Editing a nanobody against a WYL domain-containing protein

The target, a WYL domain-containing protein from Bacillaceae: MHQLLNRSMIEHLPLEIIYHARDQSISQRLIRVIRMEEACCVAYCYTRKQVRTFRWDGILAVAVFRKNKGTEKRSGA

The starting nanobody (VHH): EVQLQASGGGLVQAGGSLRLSCAASGRTSSIAGMAWFRQAPGKEREFVTAIILVNGVTSYTDSVKGRFTISRDNAKNTVYLEMNSLKPEDTAVYYCATFTLSGTGTITERKLYNYWGQGTQVTVSS

A model of the two together, with the target as the first chain:
């Protein structure tokens, strides 16, 4: 987890996360880490188009974002 | 490319119990969470409960808290729904569903879920 967050910051790599907010909601977000702090990361949230804070204890899962397969290819090419 | 098989439904008297199972097969390593939804006649399919597979975090809709328990067996790629103190209002087709880390939204939204089982009928008589 920490290695992916650091790579996101350094390489401008988008990440998919599952986030457990303080209001108990659980959601999936697309983010790019801007900086890492002691209790949280500050990240650009692509879904909200704004910078937001994500507590470390709220991040349940992280994966590298993969582009939708086949969205740019012509069928049959 | 994930297949889901739900089972364990049936007819039970009010106050009774049932245990549902949902087994996943195929590319199960991509599954991030599993959930149960239900659909009563004439109503929309609604969120019941979910579990995040990597750490076991659960969520329940308010009407089932304290009565229903979701659990997982990661070795078998299976989740269970223990339903206790059943009420006639719990009568519905219960569907299991999974999502992968490939979209955006909340775990209570049907659109987050990539794969769905066929459903199993639960009928609670008064």
């Amino acid at each position: 987890m920490h290695q992916l967050l650091n790579r996101s910051m350094i390489e401008h790599l988008p990440l998919e996360i599952i986030y457990h907010a303080r209001d108990q909601s659980i959601s999936q977000r697309l983010i790019r880490v801007i900086r890492m702090e002691e209790a949280c990361c500050v990240a650009y949230c692509y879904t909200r188009k704004q910078v937001r804070t994500f507590r470390w204890d709220g991040i349940l899962a992280v994966a590298v974002f993969r582009k939708n397969k086949g969205t740019e290819k012509r069928s049959g090419a | 490319e994930v297949q889901l098989q739900a089972s364990g439904g049936g007819l039970v008297q009010a106050g009774g119990s049932l245990r549902l199972s949902c087994a996943a097969s195929g590319r199960t390593s991509s599954i991030a969470g599993m959930a149960w939804f239900r659909q009563a006649p004439g109503k929309e399919r609604e969120f019941v409960t979910a579990i995040i597979l990597v750490n076991g975090v659960t969520s329940y809709t308010d009407s089932v808290k304290g009565r229903f328990t979701i659990s997982r067996d990661n070795a078998k790629n299976t989740v269970y729904l223990e339903m206790n103190s059943l009420k006639p209002e719990d009568t519905a087709v219960y569907y299991c569903a999974t999502f992968t880390l490939s979209g955006t939204g909340t775990i209570t939204e049907r659109k987050l879920y990539n794969y769905w089982g066929q459903g199993t009928q639960v009928t609670v008589s008064s």

Numbering is sequential along each chain, not by an antibody scheme. The site spans target strand residues E16, I18, H20, S25 to L30, L60, A61 and A63, plus loop residues T47, R66 and K67. The nanobody meets it with CDR2 and CDR3. All structures and binding changes here come from calculation, and none has been checked by experiment. Each mutant is made from, and compared with, the best design so far, called the incumbent.

1. Q: In CDR2, I52 rests against target I18 and S59 grazes target I26. What follows from I to W at position 52 and S to W at position 59? A: Predicted affinity is far lower, and the starting design stays. No reliable binding pose emerges, perhaps because one or both large rings crowd the target strands.

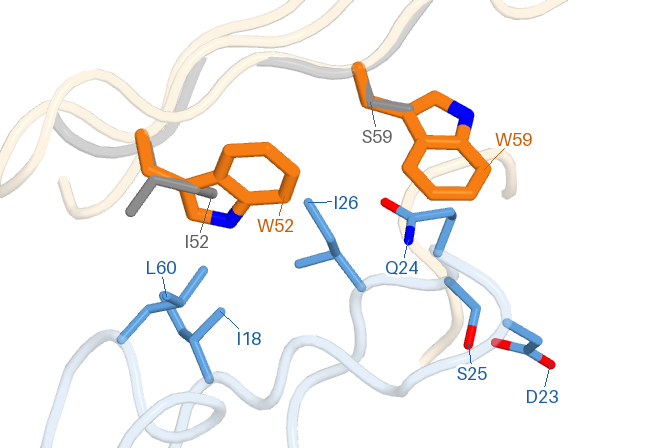
I to W at 52 and S to W at 59, overlaid on the earlier pose near target I18, I26 and L60, with old side chains gray, new ones orange and target residues blue. Throughout, dashed lines are the polar contacts of just the one model drawn; the text counts only contacts that most of the models share.

2. Q: In CDR3, L101 lies against target E16, I18, Q28 and A63, while S102 brushes target E16 and Q28. How do L to F at position 101 and S to R at position 102 fare? A: The modelled interaction gets stronger, and both edits enter the incumbent. F101 trades target Q28 for A61, R102 makes only glancing contacts, and binder L112 leaves target Q28. The ring plausibly covers the nonpolar patch better, though neither edit is tested alone.

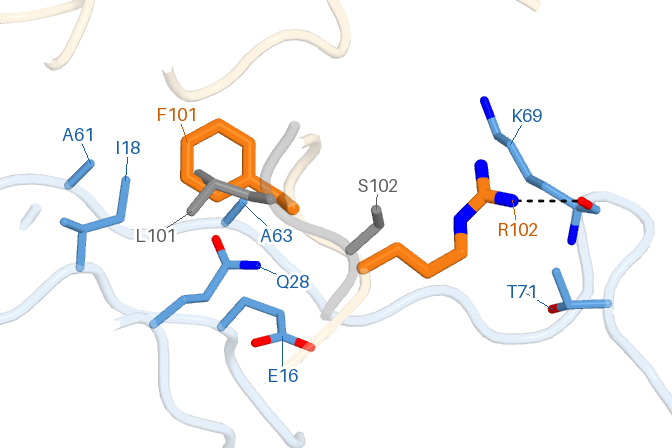
L to F at 101 and S to R at 102, with target E16, I18, Q28, A61 and A63.

3. Q: Binder I52 contacts target I18, and I107 in CDR3 both rests on target I26 and hydrogen-bonds to it, backbone to backbone. What about I to G at position 52 with I to L at position 107? A: The calculation strongly disfavors the pair and finds no dependable pose. Glycine removes a hydrophobic contact, and leucine lacks the beta-branching that suits a strand, so either could be responsible.

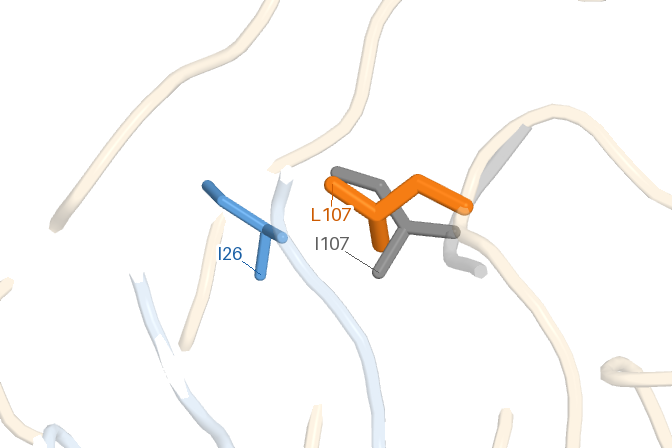
I to L at 107, overlaid on the earlier pose beside target I26.

4. Q: In CDR3, F99 sits against target I18 and Q28, and the G103 backbone hydrogen-bonds to target E16 and Q28. What do F to I at position 99 and G to R at position 103 do? A: Predicted affinity is much lower. The pose shifts, I99 hardly reaches either partner, and R103 keeps only the Q28 bond. New contacts, including binder I52 and N55 with target L60, apparently cannot replace the ring or glycine's flexibility.

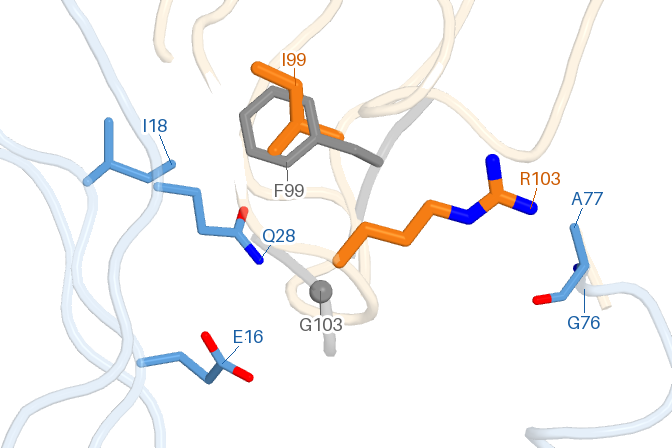
G to R at 103 and F to I at 99, with target E16, I18 and Q28.

5. Q: Binder S59 skims target I26, and F101 covers target E16, I18, A61 and A63. What is the effect of S to A at position 59 and F to I at position 101? A: The modelled interaction gets far weaker. A59 has no steady contact, while I101 adds target I17 and V62. The pose moves: binder R102 gains a salt bridge to target E16, but binder I52, N55 and F99 each lose a contact. A branched side chain may seat the loop differently from a flat ring.

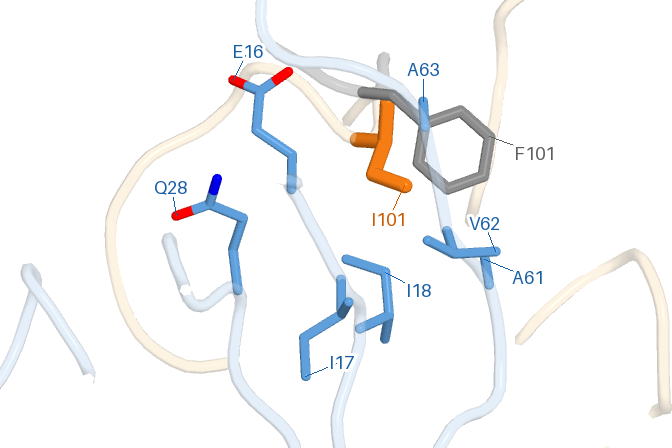
F to I at 101, with target E16, I17, I18, A61, V62 and A63.

6. Q: A32 in CDR1 lightly touches target I18 and Q28, and binder R102 skirts target E16, Q28, K69 and T71. How does the design respond to A to W at position 32 and R to K at position 102? A: This mutant is heavily disfavored by the calculation. K102 stays peripheral, while W32 spreads over the patch that binder F101 occupies. F101 loses target I18 and A61, and binder T104 loses target R29. The two rings probably compete for one surface.

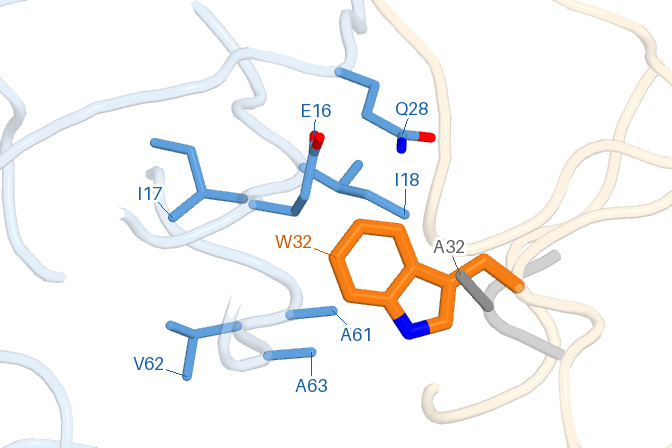
A to W at 32, with target E16, I18, Q28, A61 and A63.

7. Q: Binder G105 and I107 pair their backbones with target Q28 and I26, respectively. What comes of G to S at position 105 and I to T at position 107? A: Predicted affinity is far lower, with no trustworthy pose. Serine may crowd the paired strands, and threonine, though beta-branched, offers target I26 less nonpolar surface.

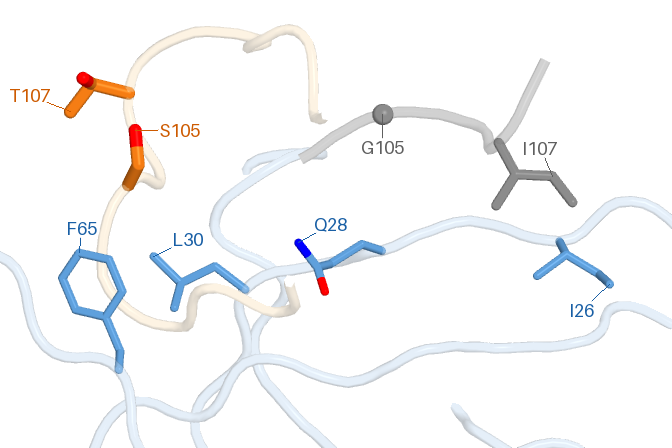
G to S at 105 and I to T at 107, overlaid on the earlier pose near target I26 and Q28.

8. Q: R27 in CDR1 has no steady target contact, and N55 in CDR2 hydrogen-bonds to the target L60 backbone. What happens with R to Q at position 27 and N to W at position 55? A: The modelled interaction gets much weaker. Binder Q27 stays clear of the target, while W55 keeps the bond and also leans on target L60. These contacts do not explain the loss.

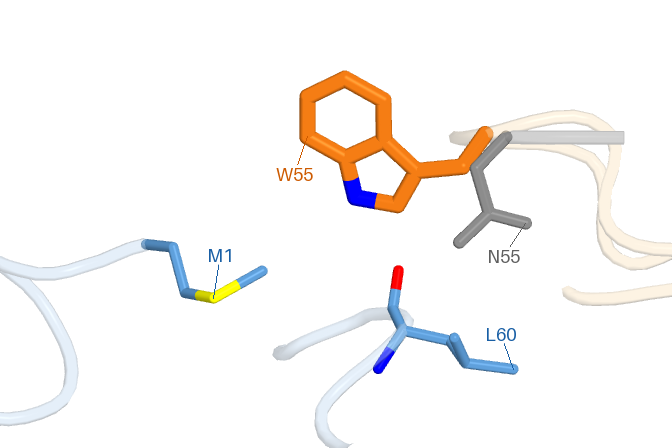
N to W at 55, with target M1 and L60.

9. Q: Binder N55 bonds to the target L60 backbone, and T106 in CDR3 grazes target I26 and S27. Where do N to S at position 55 and T to H at position 106 lead? A: The calculation favors this mutant, which becomes the incumbent with both edits. S55 gives up the bond, H106 settles against target S27, and binder V54 gains target A61. The smaller residue may let CDR2 reseat, or histidine may add useful surface.

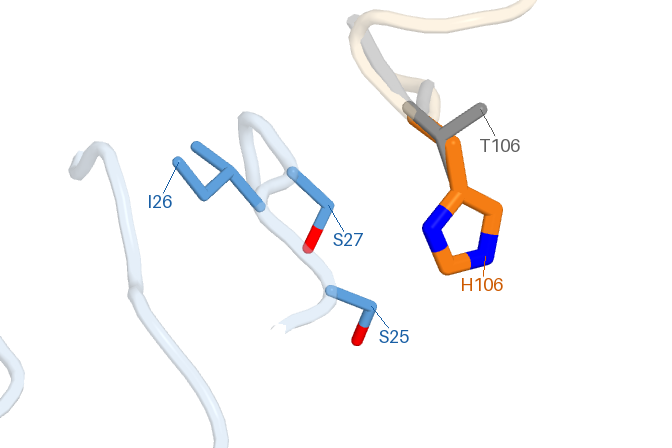
T to H at 106, with target S25, I26 and S27.

10. Q: I31 in CDR1 makes no lasting target contact, and V54 in CDR2 rests on target A61. What results from I to L at position 31 and V to A at position 54? A: Predicted affinity is about the same, so the incumbent stands. L31 remains uninvolved, A54 only brushes target L60 and A61, and binder I52 picks up target L60. The valine contact seems minor or replaceable.

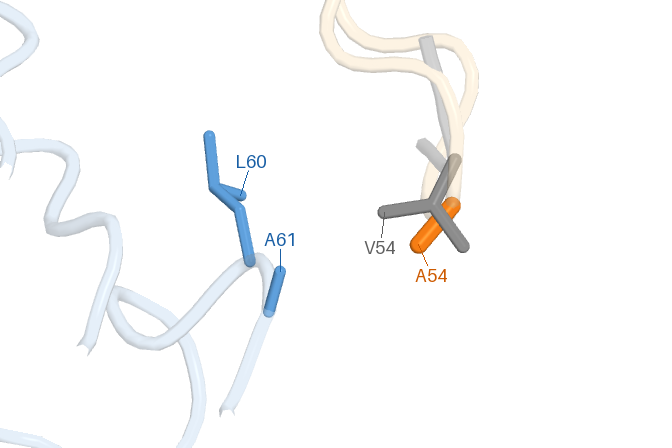
V to A at 54, with target L60 and A61.

11. Q: Binder F101 covers target E16, I18, A61 and A63, and T104 in CDR3 lies against target R29. How do F to M at position 101 and T to K at position 104 compare? A: The modelled interaction gets far weaker. M101 touches more residues and gains a backbone bond to target Q28, but binder F99 loses Q28 and K104 leaves target R29. Lysine may be repelled by that arginine, and flexible methionine may brace the loop poorly.

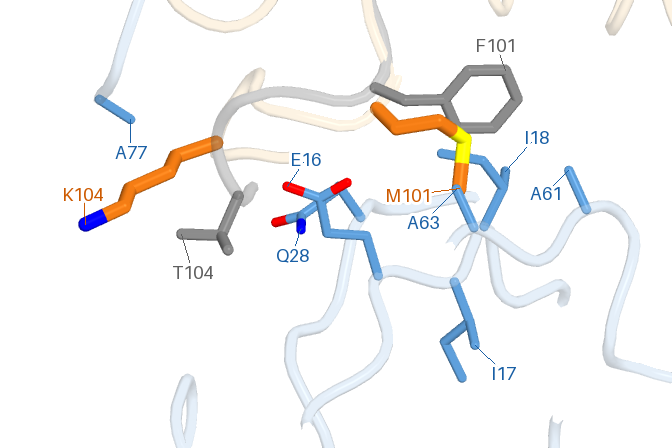
F to M at 101 and T to K at 104, with target E16, I18, Q28, A61 and A63.

12. Q: The backbones of binder T100 and G103 both hydrogen-bond to target Q28. What do T to D at position 100 and G to W at position 103 bring? A: Predicted affinity is much lower. Both bonds survive, so the contacts give no explanation. Loop strain without glycine, or an acidic group near target E16, could contribute.

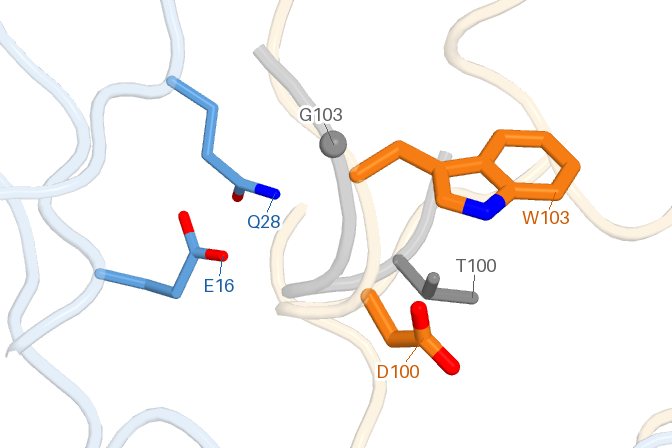
G to W at 103 and T to D at 100, with target E16 and Q28.

13. Q: T58 in CDR2 just reaches target I26, and R110 in CDR3 has no stable target contact. What about T to A at position 58 and R to E at position 110? A: The modelled interaction is essentially unchanged, and neither edit is kept. Neither new residue steadily touches the target, which probably explains why even a charge reversal passes.

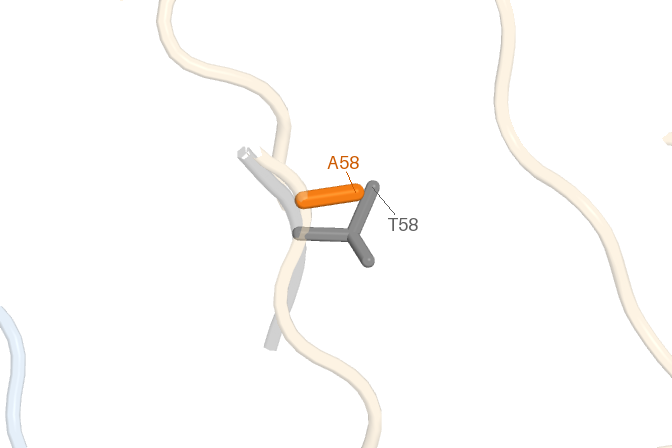
T to A at 58, with no target residue near enough to draw.

14. Q: Binder R102 now brushes target E16, Q28, R66 and K67, and H106 rests on target S27. What follows from R to T at position 102 and H to S at position 106? A: The calculation shows no clear preference, leaving the incumbent in place. Both new residues touch only lightly, while binder I52 and S55 gain target L60. Neither the arginine nor the histidine appears essential.

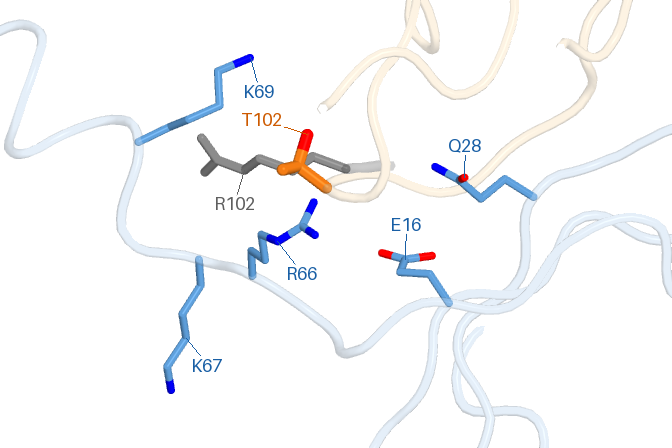
R to T at 102, with target E16, Q28, R66 and K67.

15. Q: Binder V54 contacts target A61, and F101 lies across target E16, I18, A61 and A63. How do V to F at position 54 and F to Y at position 101 fare? A: Predicted affinity holds roughly level, and the incumbent remains. Both residues keep the same partners. Tyrosine preserves the flat ring that seems to suit this patch, and position 54 appears tolerant of size.

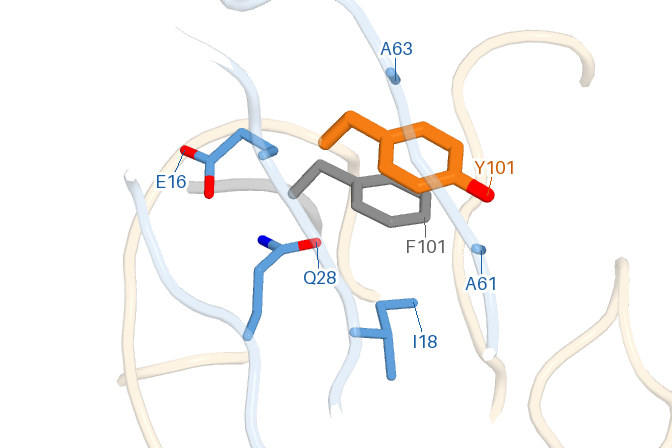
F to Y at 101, with target E16, I18, A61 and A63.

16. Q: Binder S55 grazes target L60, and F99 sits against target I18 and Q28. What is the effect of S to K at position 55 and F to G at position 99? A: The pair is strongly disfavored by the calculation, and no credible pose is found. Removing the ring probably leaves a gap over target I18, though lysine beside nonpolar target L60 may also hurt.

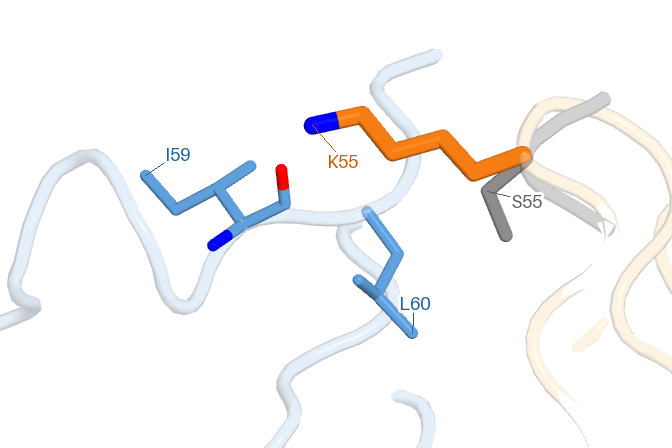
S to K at 55, overlaid on the earlier pose near target I59 and L60.

17. Q: Binder I52 now touches target I18 and I26, and T104 meets target R29. What happens with I to Y at position 52 and T to Y at position 104? A: Predicted affinity is far lower, and the pose cannot be placed reliably. Either ring may be too large. With tryptophan and glycine also appearing in disfavored mutants, position 52 may need a medium-sized side chain.

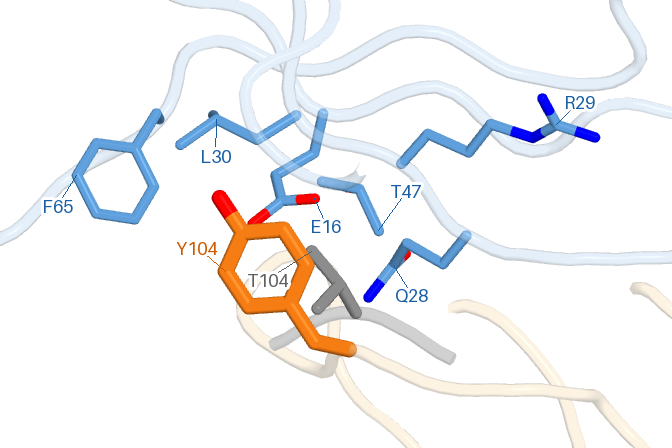
T to Y at 104, overlaid on the earlier pose near target Q28, R29 and T47.

18. Q: The binder G103 backbone bonds to target Q28, and H106 lies on target S27. What comes of G to S at position 103 and H to T at position 106? A: The modelled interaction gets weaker. Both contacts persist and so do not explain the drop. Position 106 accepted serine earlier, which points tentatively to the lost glycine, though the return to threonine may count too.

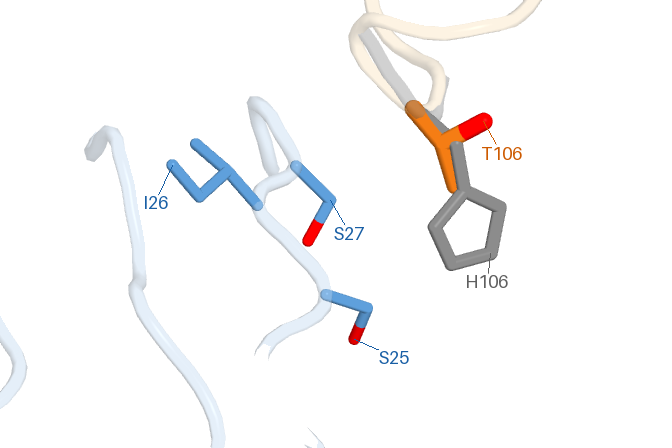
H to T at 106, with target S25, I26 and S27.

19. Q: Binder R102 skims target E16, Q28, R66 and K67, and I107 holds target I26 by backbone and side chain. What do R to D at position 102 and I to G at position 107 do? A: Predicted affinity is much lower, with no convincing pose. Glycine strips away the hydrophobic contact and may loosen the strand pairing, while aspartate could be repelled by target E16.

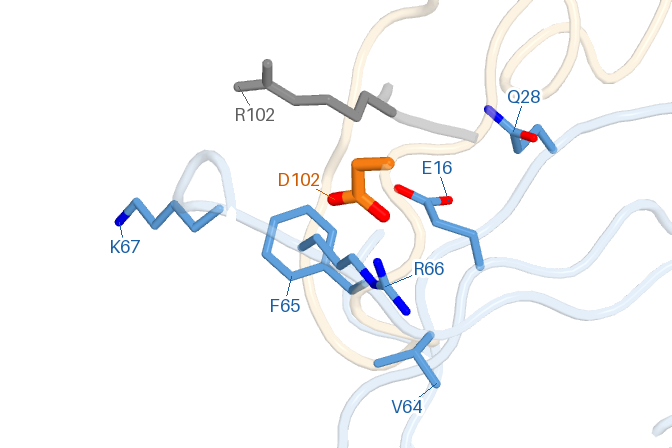
R to D at 102, overlaid on the earlier pose near target E16, R66 and K67.

The best design overall is mutant 9, carrying N to S at position 55, L to F at position 101, S to R at position 102 and T to H at position 106. Its predicted affinity is far higher than that of the starting design, and its modelled interface is moderately confident.

Its sequence: EVQLQASGGGLVQAGGSLRLSCAASGRTSSIAGMAWFRQAPGKEREFVTAIILVSGVTSYTDSVKGRFTISRDNAKNTVYLEMNSLKPEDTAVYYCATFTFRGTGHITERKLYNYWGQGTQVTVSS

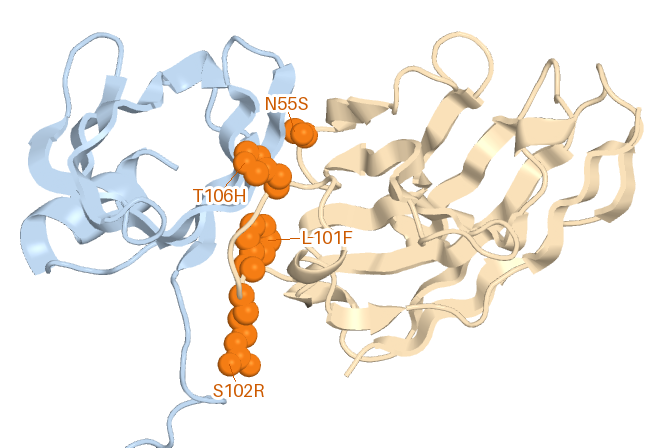
The whole final complex, with the target pale blue, the binder pale orange and side chains that differ from the start as orange spheres.

What does this target want from a binder? Because edits came in pairs, each preference is an inference. The predictions favor a CDR3 that runs along target I26 to Q28, with backbone hydrogen bonds from binder positions 100, 103, 105 and 107. They favor glycine at 103 and 105, threonine at 104 beside target R29, and isoleucine at 107 against target I26. The nonpolar surface around target I18, A61 and A63 is best served by binder I52, F99, and F or Y at 101.

Binder position 55 does well with a small polar residue, while 54, 58, 102, 106 and 110 allow some variation. The predictions argue against replacing I52 or I107, removing the ring at 99 or 101, enlarging 55, 103 or 104, and adding a competing ring at 32. Touching more target residues is not enough in itself to raise predicted affinity.